The starting design is a nanobody that sits against a largely helical face of its target, a ferritin-like diiron domain-containing protein. Its CDR3 loop supplies much of the interface, flanked by CDR1, CDR2 and some framework residues. All structures and binding outcomes described here come from computation, and none has been measured.

Target sequence: MKDLKGTKTEKNLMEAFAGESQARNKYTYFASKAKKEGYEQIASIFLETAENEKEHAKLHFKKLEGIGNTIDNLKAAAAGENFEWTEMYPRMAKDAREEGFEEIAKMFEGIAEIEKGHEARYQKLLKI

Starting nanobody: QVKLEESGGGLVQAGGSLRLSCAASERTLSYYNRAWFRQAPGAEREFVAVIRSNGGKAYYADSVKGRFTISRDNAKVTVYLQMNNLKREDTAVYFCAVSASSAIISGPEYFNYWGQGTQVTVSS

In silico complex, binder last:
């Protein structure tokens, strides 16, 4: 798709991808709650809707050429994990601690350690 | 620390050529999408070109298509911008940037690291 660059449509595709991805995740959490409360049919509806939102998100992501071959995707995954553990989560943890949210700061730091391990795993696969 | 260093800017006459380079300090940045942006005085930062981390496919702003070529040298963790047939309106500070996103996007808000910029001035 030529000429998406610099357009409102490019920005709208990113926004839609983010929104659909969030909705998909949120509905799986709602389904878990409904199931715990004994509302099995409602839980099933949440899961079905979550699957639809996943497919919608994929359509937008494909228009942005976000999915390549496996080697491409491993590189992209390694880059994403690297940014998250080296910059994003450390910055967020620092901000949270400075604002007095010690428990949240520790959560961000714990997640960063997990993402560090995820990057190492992807890097190892790229060396094969 | 992550560092992007641009070079190759300068003064050039209209119709001339320049080649910009952007070296990355960390090898993992070779997996990021690499891009060039520019900013003229009084203007907002403008997308110029992006090259994918995978396969080297490149995308260009309409204003530079056919005149500019982005390329990369993974061994040197360096991206280049070959600028041909330069015009007065190409005068700007040129920034390299990298994005950890697998999506190919041109919005500056999606780029994680930025260089300091190199001045390109195109004279009459």
């Amino acid at each position: 798709m030529k000429d998406l660059k610099g357009t409102k449509t490019e920005k709208n595709l990113m926004e839609a991808f983010a929104g659909e991805s969030q909705a998909r995740n949120k509905y799986t959490y709602f389904a878990s709650k409904a199931k715990k409360e004994g509302y099995e049919q409602i839980a099933s509806i949440f899961l079905e809707t979550a699957e639809n939102e996943k497919e919608h998100a994929k359509l937008h992501f494909k228009k942005l050429e976000g999915i390549g071959n496996t080697i491409d995707n491993l590189k992209a995954a390694a880059a994403g994990e690297n940014f998250e553990w080296t910059e994003m989560y450390p910055r967020m943890a620092k901000d949270a601690r400075e604002e007095g949210f010690e428990e949240i700061a520790k959560m961000f730091e714990g997640i960063a350690e997990i993402e560090k391990g995820h990057e190492a795993r992807y890097q190892k696969l790229l060396k094969i | 620390q992550v560092k992007l260093e641009e070079s190759g800017g300068g003064l050039v006459q209209a119709g001339g050529s320049l080649r910009l380079s952007c070296a990355a300090s960390e090898r993992t940045l070779s997996y990021y999408n690499r891009a060039w942006f520019r900013q003229a005085p009084g203007a907002e930062r403008e997308f110029v070109a992006v090259i994918r981390s995978n396969g080297g496919k490149a995308y260009y702003a309409d204003s530079v298509k056919g005149r500019f070529t982005i390329s990369r040298d993974n061994a040197k963790v360096t991206v280049y911008l070959q600028m041909n047939n330069l015009k007065r309106e190409d005068t700007a500070v040129y920034f390299c940037a990298v994005s950890a996103s697998s999506a190919i996007i041109s919005g500056p808000e999606y780029f994680n690291y930025w260089g300091q910029g190199t001045q390109v001035t195109v004279s009459s």

Residues are numbered sequentially along each chain, without an antibody numbering scheme. In CDR1, Y31 and Y32 lie against target helices, with Y32 reaching A79, N82 and F83. In CDR2, R52, N54 and Y59 meet the target's acidic E65 and D72. CDR3 runs past target K5, E10, M14 and L64 and also touches F83. Each mutant is made from, and compared with, the best design so far, called the template.

## Mutant 1: position 103

The edit is A to R at position 103, where the CDR3 alanine rests against target L64. The mutant is predicted to bind far worse. No reliable bound arrangement emerges, probably because a long, charged side chain fits poorly against this nonpolar spot. The starting design remains the template.

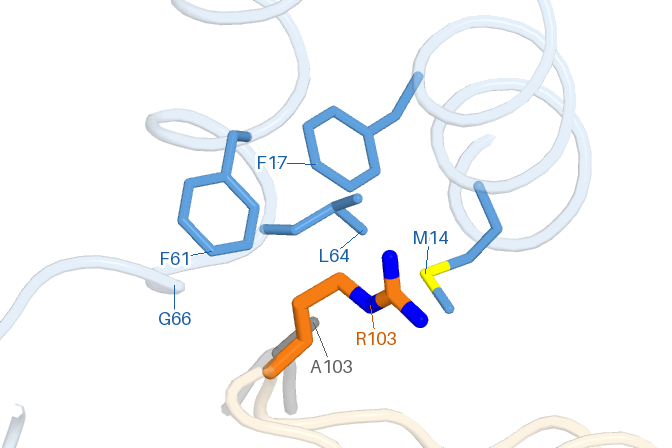
A to R at position 103 near target M14, F61 and L64, with the old side chain gray, the new one orange and target residues blue. Here and below, any dashes link polar atoms that lie close in one sampled model; the discussion ignores those that don't recur across predictions.

## Mutant 2: position 105

CDR3 receives I to L at position 105, whose isoleucine contacts target E10 and M14. This edit is expected to help. Leucine keeps both partners and also reaches target L64, suggesting that moving the branch farther from the backbone improves the fit while preserving hydrophobic character. This mutant becomes the template.

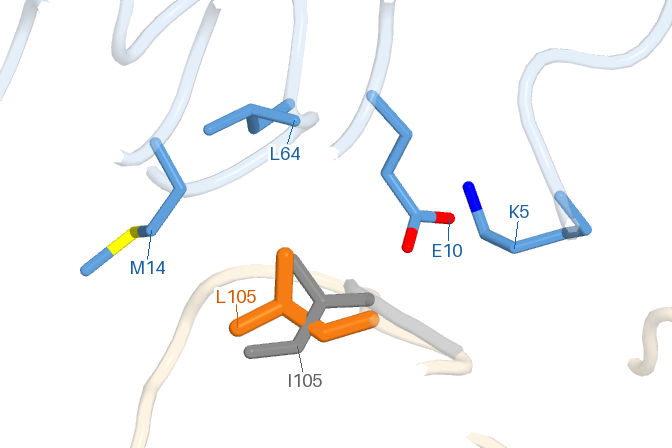
I to L at position 105, with target K5, E10, M14 and L64.

## Mutant 3: positions 101 and 102

The edits are S to R at position 101 and S to A at position 102, both in CDR3. S101 has no consistent partner, while S102 touches target G66 and hydrogen-bonds to its backbone. The pair comes out ahead in the prediction.

R101 now lies against target M14, A102 contacts target F61 and G66, and binder A100 gains packing against target A79. Added nonpolar contact may outweigh the lost hydrogen bond, although neither edit can be credited alone. Both enter the template.

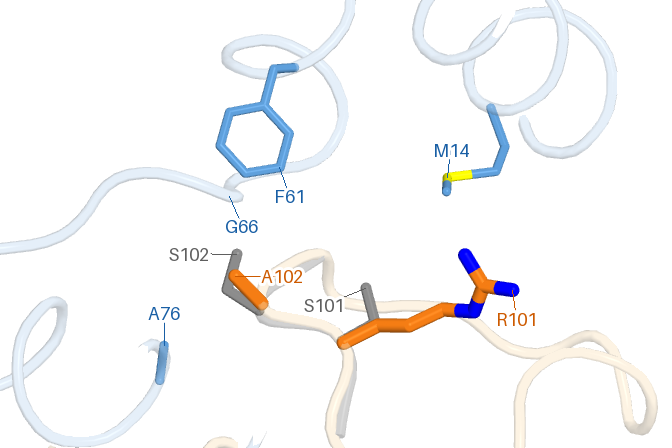
S to R at position 101 and S to A at position 102, with target M14, F61, G66 and A76.

## Mutant 4: positions 100, 102 and 104

This mutant combines A to P at position 100, A to G at position 102 and I to L at position 104, all in CDR3. A100 touches target A79 and F83, and A102 touches F61 and G66. I104 leans on target K5, and its backbone hydrogen-bonds to K5 and L64. The mutant ranks worse.

L104 preserves those interactions, but P100 loses A79, while G102 loses F61 and only grazes the target. Reduced packing or altered loop flexibility could be responsible. The template stays.

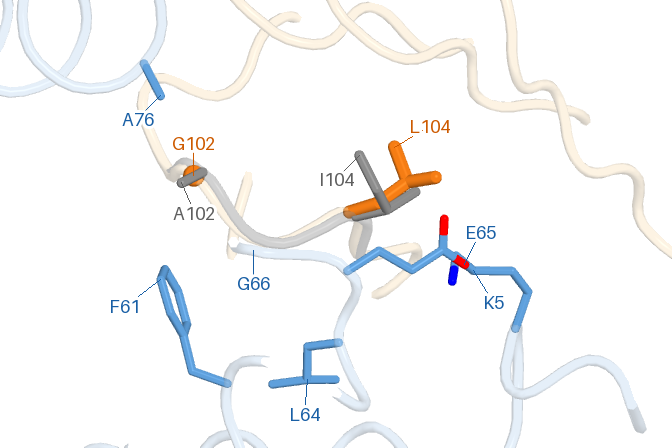
A to G at position 102 and I to L at position 104, near target K5, F61, L64 and G66.

## Mutant 5: positions 104, 105 and 107

Here CDR3 takes I to F at position 104, L to N at position 105 and G to N at position 107. I104 engages target K5 and L64, L105 contacts E10, M14 and L64, and G107 just brushes E10. The result is expected to be a much weaker binder and is dropped.

It cannot be placed on the target with confidence. A polar asparagine beside M14 and L64 is a plausible cost, but added bulk at the other positions may also matter.

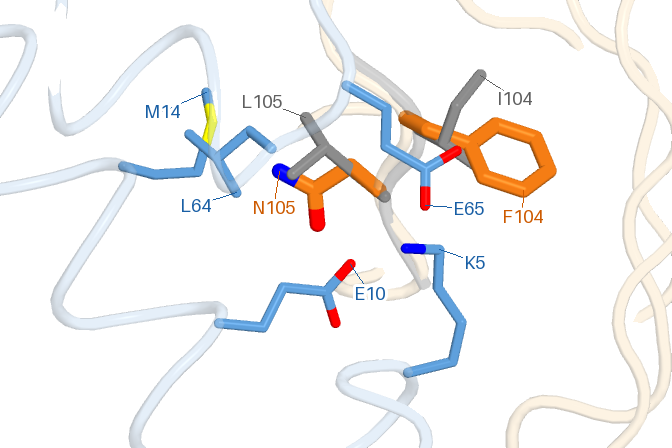
I to F at position 104 and L to N at position 105, near target K5, E10, M14 and L64.

## Mutant 6: position 104

Now I to L at position 104 is made alone, replacing the isoleucine that rests on target K5. Predicted binding is essentially unchanged. Leucine gives up that packing but retains the backbone hydrogen bonds to target K5 and L64, and binder Y59 gains packing against target E65. The backbone bonds may matter more here than the exact hydrophobic shape. The template keeps isoleucine.

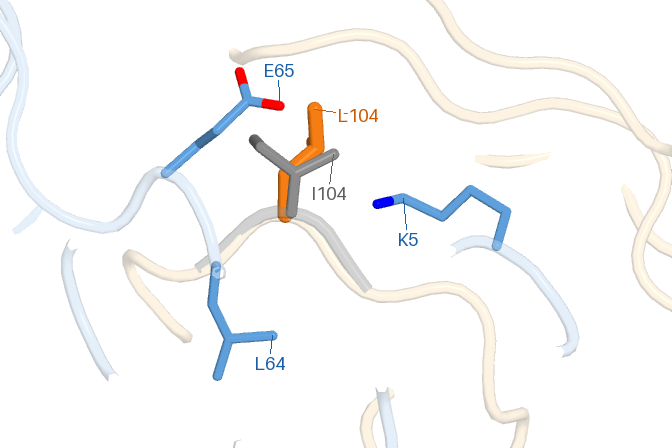
I to L at position 104, with target K5, L64 and E65.

## Mutant 7: positions 32, 106 and 107

The edits are Y to F at position 32 in CDR1, with S to D at position 106 and G to Q at position 107 in CDR3. Y32 lies on target A79 and F83, hydrogen-bonding to their backbones and to N82. S106 touches target K5 and hydrogen-bonds to G6 and E10, while G107 skims E10. The mutant comes out far behind in the prediction and is discarded.

No dependable complex is modelled. Phenylalanine lacks tyrosine's hydroxyl, and aspartate brings negative charge toward E10, so there are several possible causes.

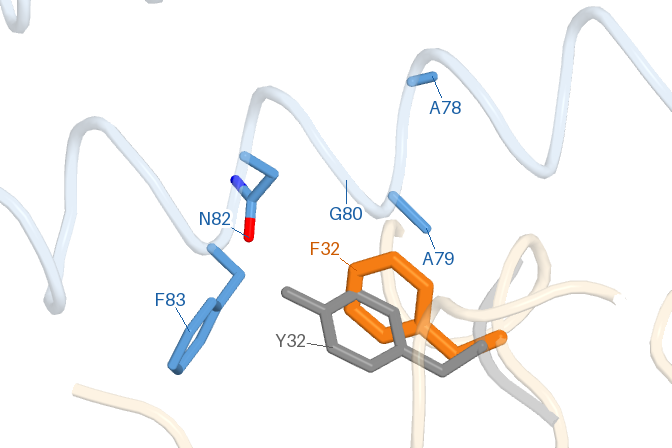
Y to F at position 32, overlaid on the template's pose, near target A79, N82 and F83.

## Mutant 8: position 108

The edit, P to E at position 108, replaces a CDR3 residue with no lasting target contact. The mutant ranks about level with the template. Glutamate finds no partner either, which probably explains why such different chemistry is tolerated. Proline is retained.

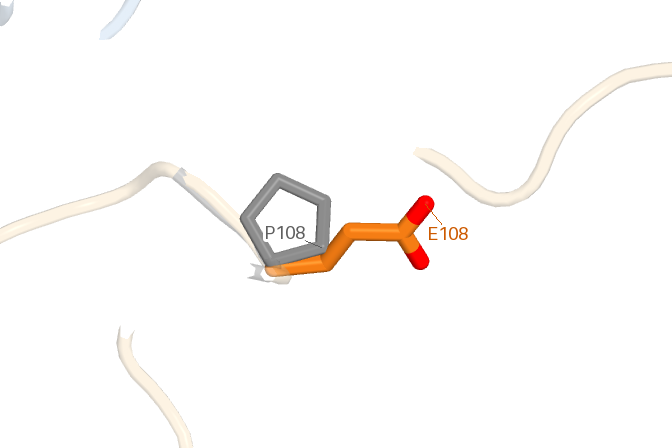
P to E at position 108, with no target residue close enough to draw.

## Mutant 9: positions 102 and 104

A to P at position 102 is paired with I to L at position 104. The alanine contacts target F61 and G66, and the isoleucine engages K5 and L64. Together the edits are expected to hurt, and neither is kept.

Both new residues preserve the old contacts, so these do not explain the result. Because L104 alone makes little difference, proline is the likelier cause, perhaps by constraining the CDR3 backbone.

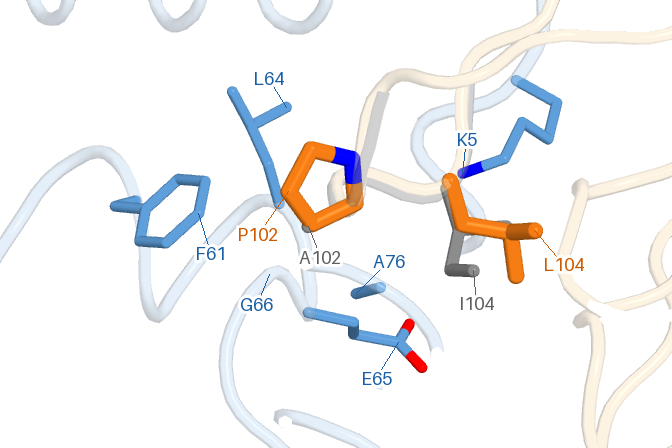
A to P at position 102 and I to L at position 104, near target K5, F61, L64 and G66.

## Mutant 10: positions 59 and 113

This mutant carries Y to E at position 59 in CDR2 and Y to V at position 113 in CDR3. Y59 rests on target K5 and hydrogen-bonds to E65, while Y113 meets target F83. It ranks far worse, leaving the template unchanged.

The model finds no convincing placement. Glutamate may repel E65, and valine may be too short to reach F83, but the effects cannot be separated.

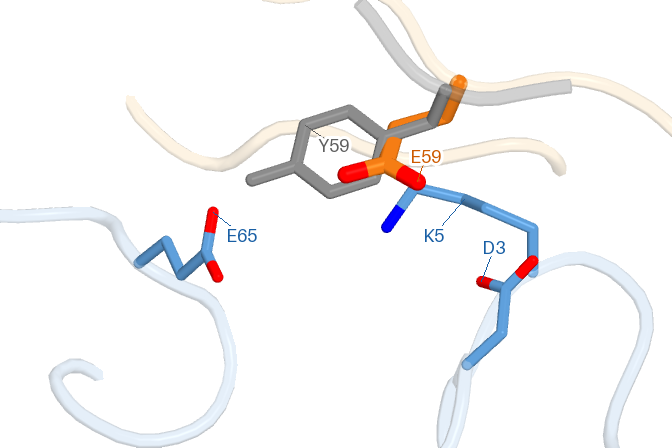
Y to E at position 59, with target D3, K5 and E65.

## Mutant 11: positions 31 and 110

The edits are Y to W at position 31 in CDR1 and Y to V at position 110 in CDR3. Y31 contacts target K75, A78, Q123 and L126, with a hydrogen bond to Q123, and Y110 covers target M14. The mutant is predicted to bind much worse.

W31 keeps the packing without the hydrogen bond, and V110 loses steady contact with the target. Either loss could contribute, and both tyrosines stay in the template.

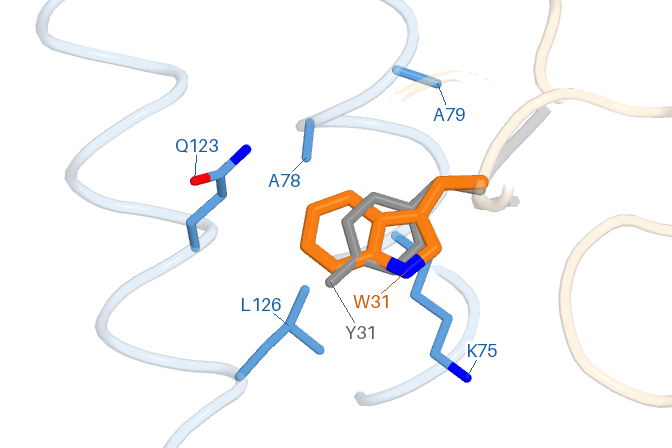
Y to W at position 31, near target K75, A78, Q123 and L126.

## Mutant 12: positions 32 and 105

Y to F at position 32 now accompanies L to K at position 105. Y32 hydrogen-bonds to target A79, N82 and F83, while L105 sits against E10, M14 and L64. The combination is expected to hurt greatly and is set aside.

Its bound position is too uncertain to assign contacts. Removing the hydroxyl and placing a charge beside M14 and L64 are both plausible penalties, even with acidic E10 nearby.

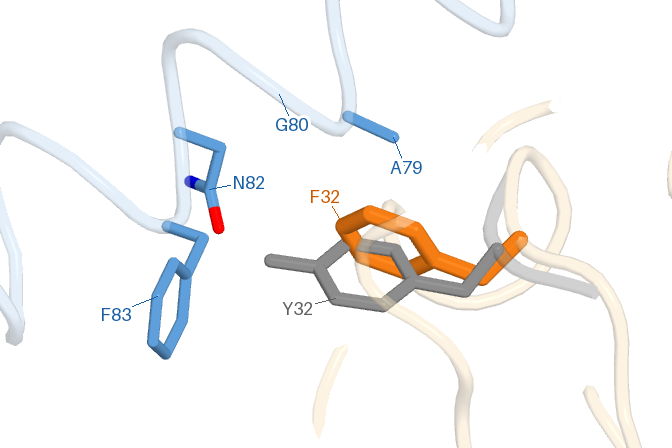
Y to F at position 32, superimposed on the template's pose, with target A79, G80, N82 and F83.

## Mutant 13: positions 106 and 112

CDR3 receives S to R at position 106 and N to F at position 112. S106 nestles among target K5, G6 and E10, and N112 touches target F83. The prediction puts this mutant far behind the template, which stands.

No trustworthy complex results. Arginine could complement E10 in charge but may be too large for serine's place, and a cost from F112 cannot be excluded.

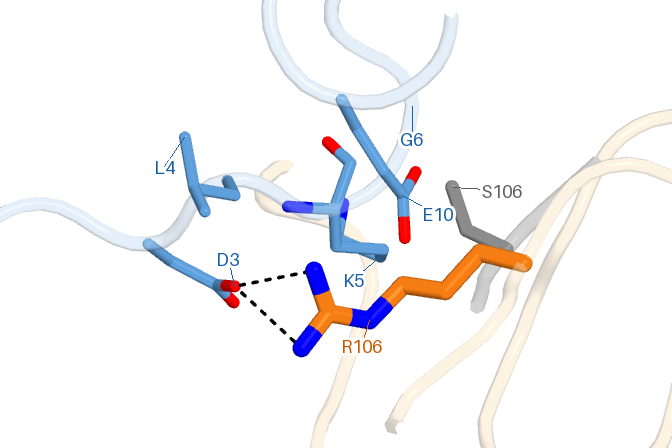
S to R at position 106, near target D3, K5, G6 and E10.

## Mutant 14: position 106

The sole edit is S to D at position 106. Serine hydrogen-bonds to the backbone of target G6, and to E10 through both its own side chain and backbone. The mutant is expected to be a far weaker binder.

It has no well-defined placement, and here a single edit is responsible. Aspartate probably disrupts the hydrogen bonds and repels E10. A need for a small, neutral hydrogen-bond donor would also fit mutants 7 and 13. Serine stays.

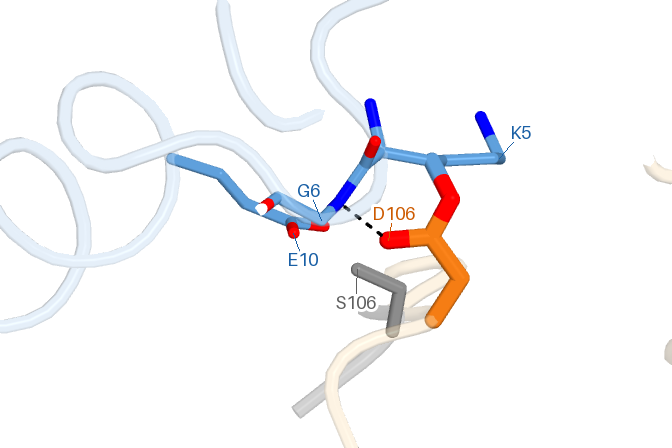
S to D at position 106, with target K5, G6 and E10.

## Mutant 15: position 104

The edit is I to Q at position 104, where isoleucine contacts target K5 and makes backbone hydrogen bonds to K5 and L64. The mutant is predicted to bind worse and is not kept.

The hydrogen bonds survive, but packing against K5 disappears, as does that of binder A102 against target G66. Leucine also loses the K5 packing in mutant 6 without penalty, so glutamine's polarity or a shift in the loop is the likelier explanation.

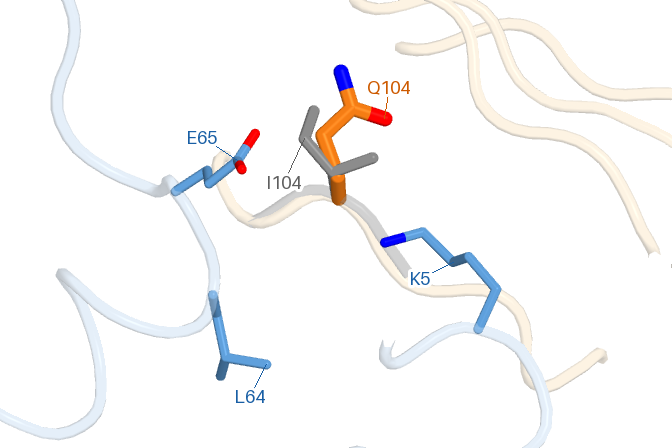
I to Q at position 104, with target K5, L64 and E65.

## Mutant 16: positions 31, 54 and 56

Y to L at position 31 in CDR1 joins N to T at position 54 and G to S at position 56 in CDR2. Y31 contacts target K75, A78, Q123 and L126, N54 touches and hydrogen-bonds to target D72, and G56 has no regular partner. This mutant is expected to be a stronger binder.

L31 gains target A79 while giving up L126 and the hydrogen bond to Q123. T54 keeps its hold on D72 and adds K75, and S56 lightly brushes D72. Binder R52 gains packing and a salt bridge with D72, although I104 loses its packing against target K5. A closer fit along the helix bearing D72 may explain the gain, but no edit is isolated. All three enter the template.

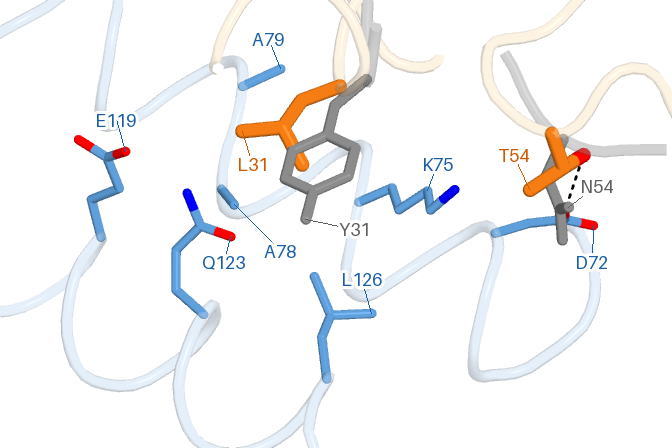
Y to L at position 31 and N to T at position 54, near target D72, K75, A78, A79 and Q123.

## Mutant 17: positions 52, 103 and 109

The edits are R to N at position 52 in CDR2, with A to L at position 103 and E to Q at position 109 in CDR3. R52 forms salt bridges with target E65 and D72, A103 touches L64, and E109 pairs with target K11. The mutant ranks much worse, so the template is retained.

L103 spreads across target M14, F61, L64 and G66, but N52 and Q109 have no stable partners. Binder L31 and Y32 lose some packing, and T54 loses its hydrogen bond to D72. The missing salt bridges may be the cost, or the larger leucine may displace neighboring loops.

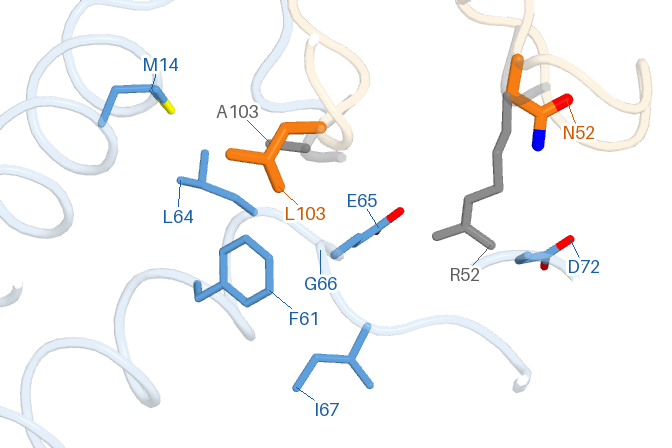
R to N at position 52 and A to L at position 103, near target M14, F61, L64, E65 and D72.

## What the target favors

The best design overall is mutant 16, which ranks far better than the start in the prediction. It carries L31, T54, S56, R101, A102 and L105.

Final nanobody: QVKLEESGGGLVQAGGSLRLSCAASERTLSLYNRAWFRQAPGAEREFVAVIRSTGSKAYYADSVKGRFTISRDNAKVTVYLQMNNLKREDTAVYFCAVSARAAILSGPEYFNYWGQGTQVTVSS

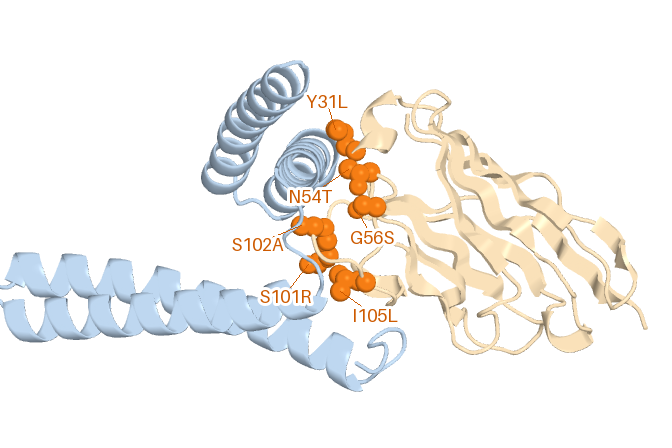
The final complex, with the target pale blue, the binder pale orange and side chains that differ from the start as orange spheres.

The predictions favor nonpolar CDR3 contact around target M14, F61 and L64: leucine at binder position 105, small alanines at 102 and 103, and R101 and Y110 against M14. Position 104 bonds through its backbone and accepts isoleucine or leucine. Serine at 106 suits the site between target G6 and E10, whereas position 108 appears tolerant.

Around this patch, the favored design pairs binder R52 with target E65 and D72, and binder E109 with target K11. It keeps tyrosines at 32 and 59 for both packing and hydrogen bonding, sets Y113 against target F83, and places L31 and T54 along the helix bearing K75. These preferences rest on combined edits and are less certain individually.

The predictions most clearly disfavor arginine at 103 and aspartate at 106, and less severely glutamine at 104. The combined mutants also caution against glycine or proline at 102, polar or charged residues at 105, and removing the salt bridges.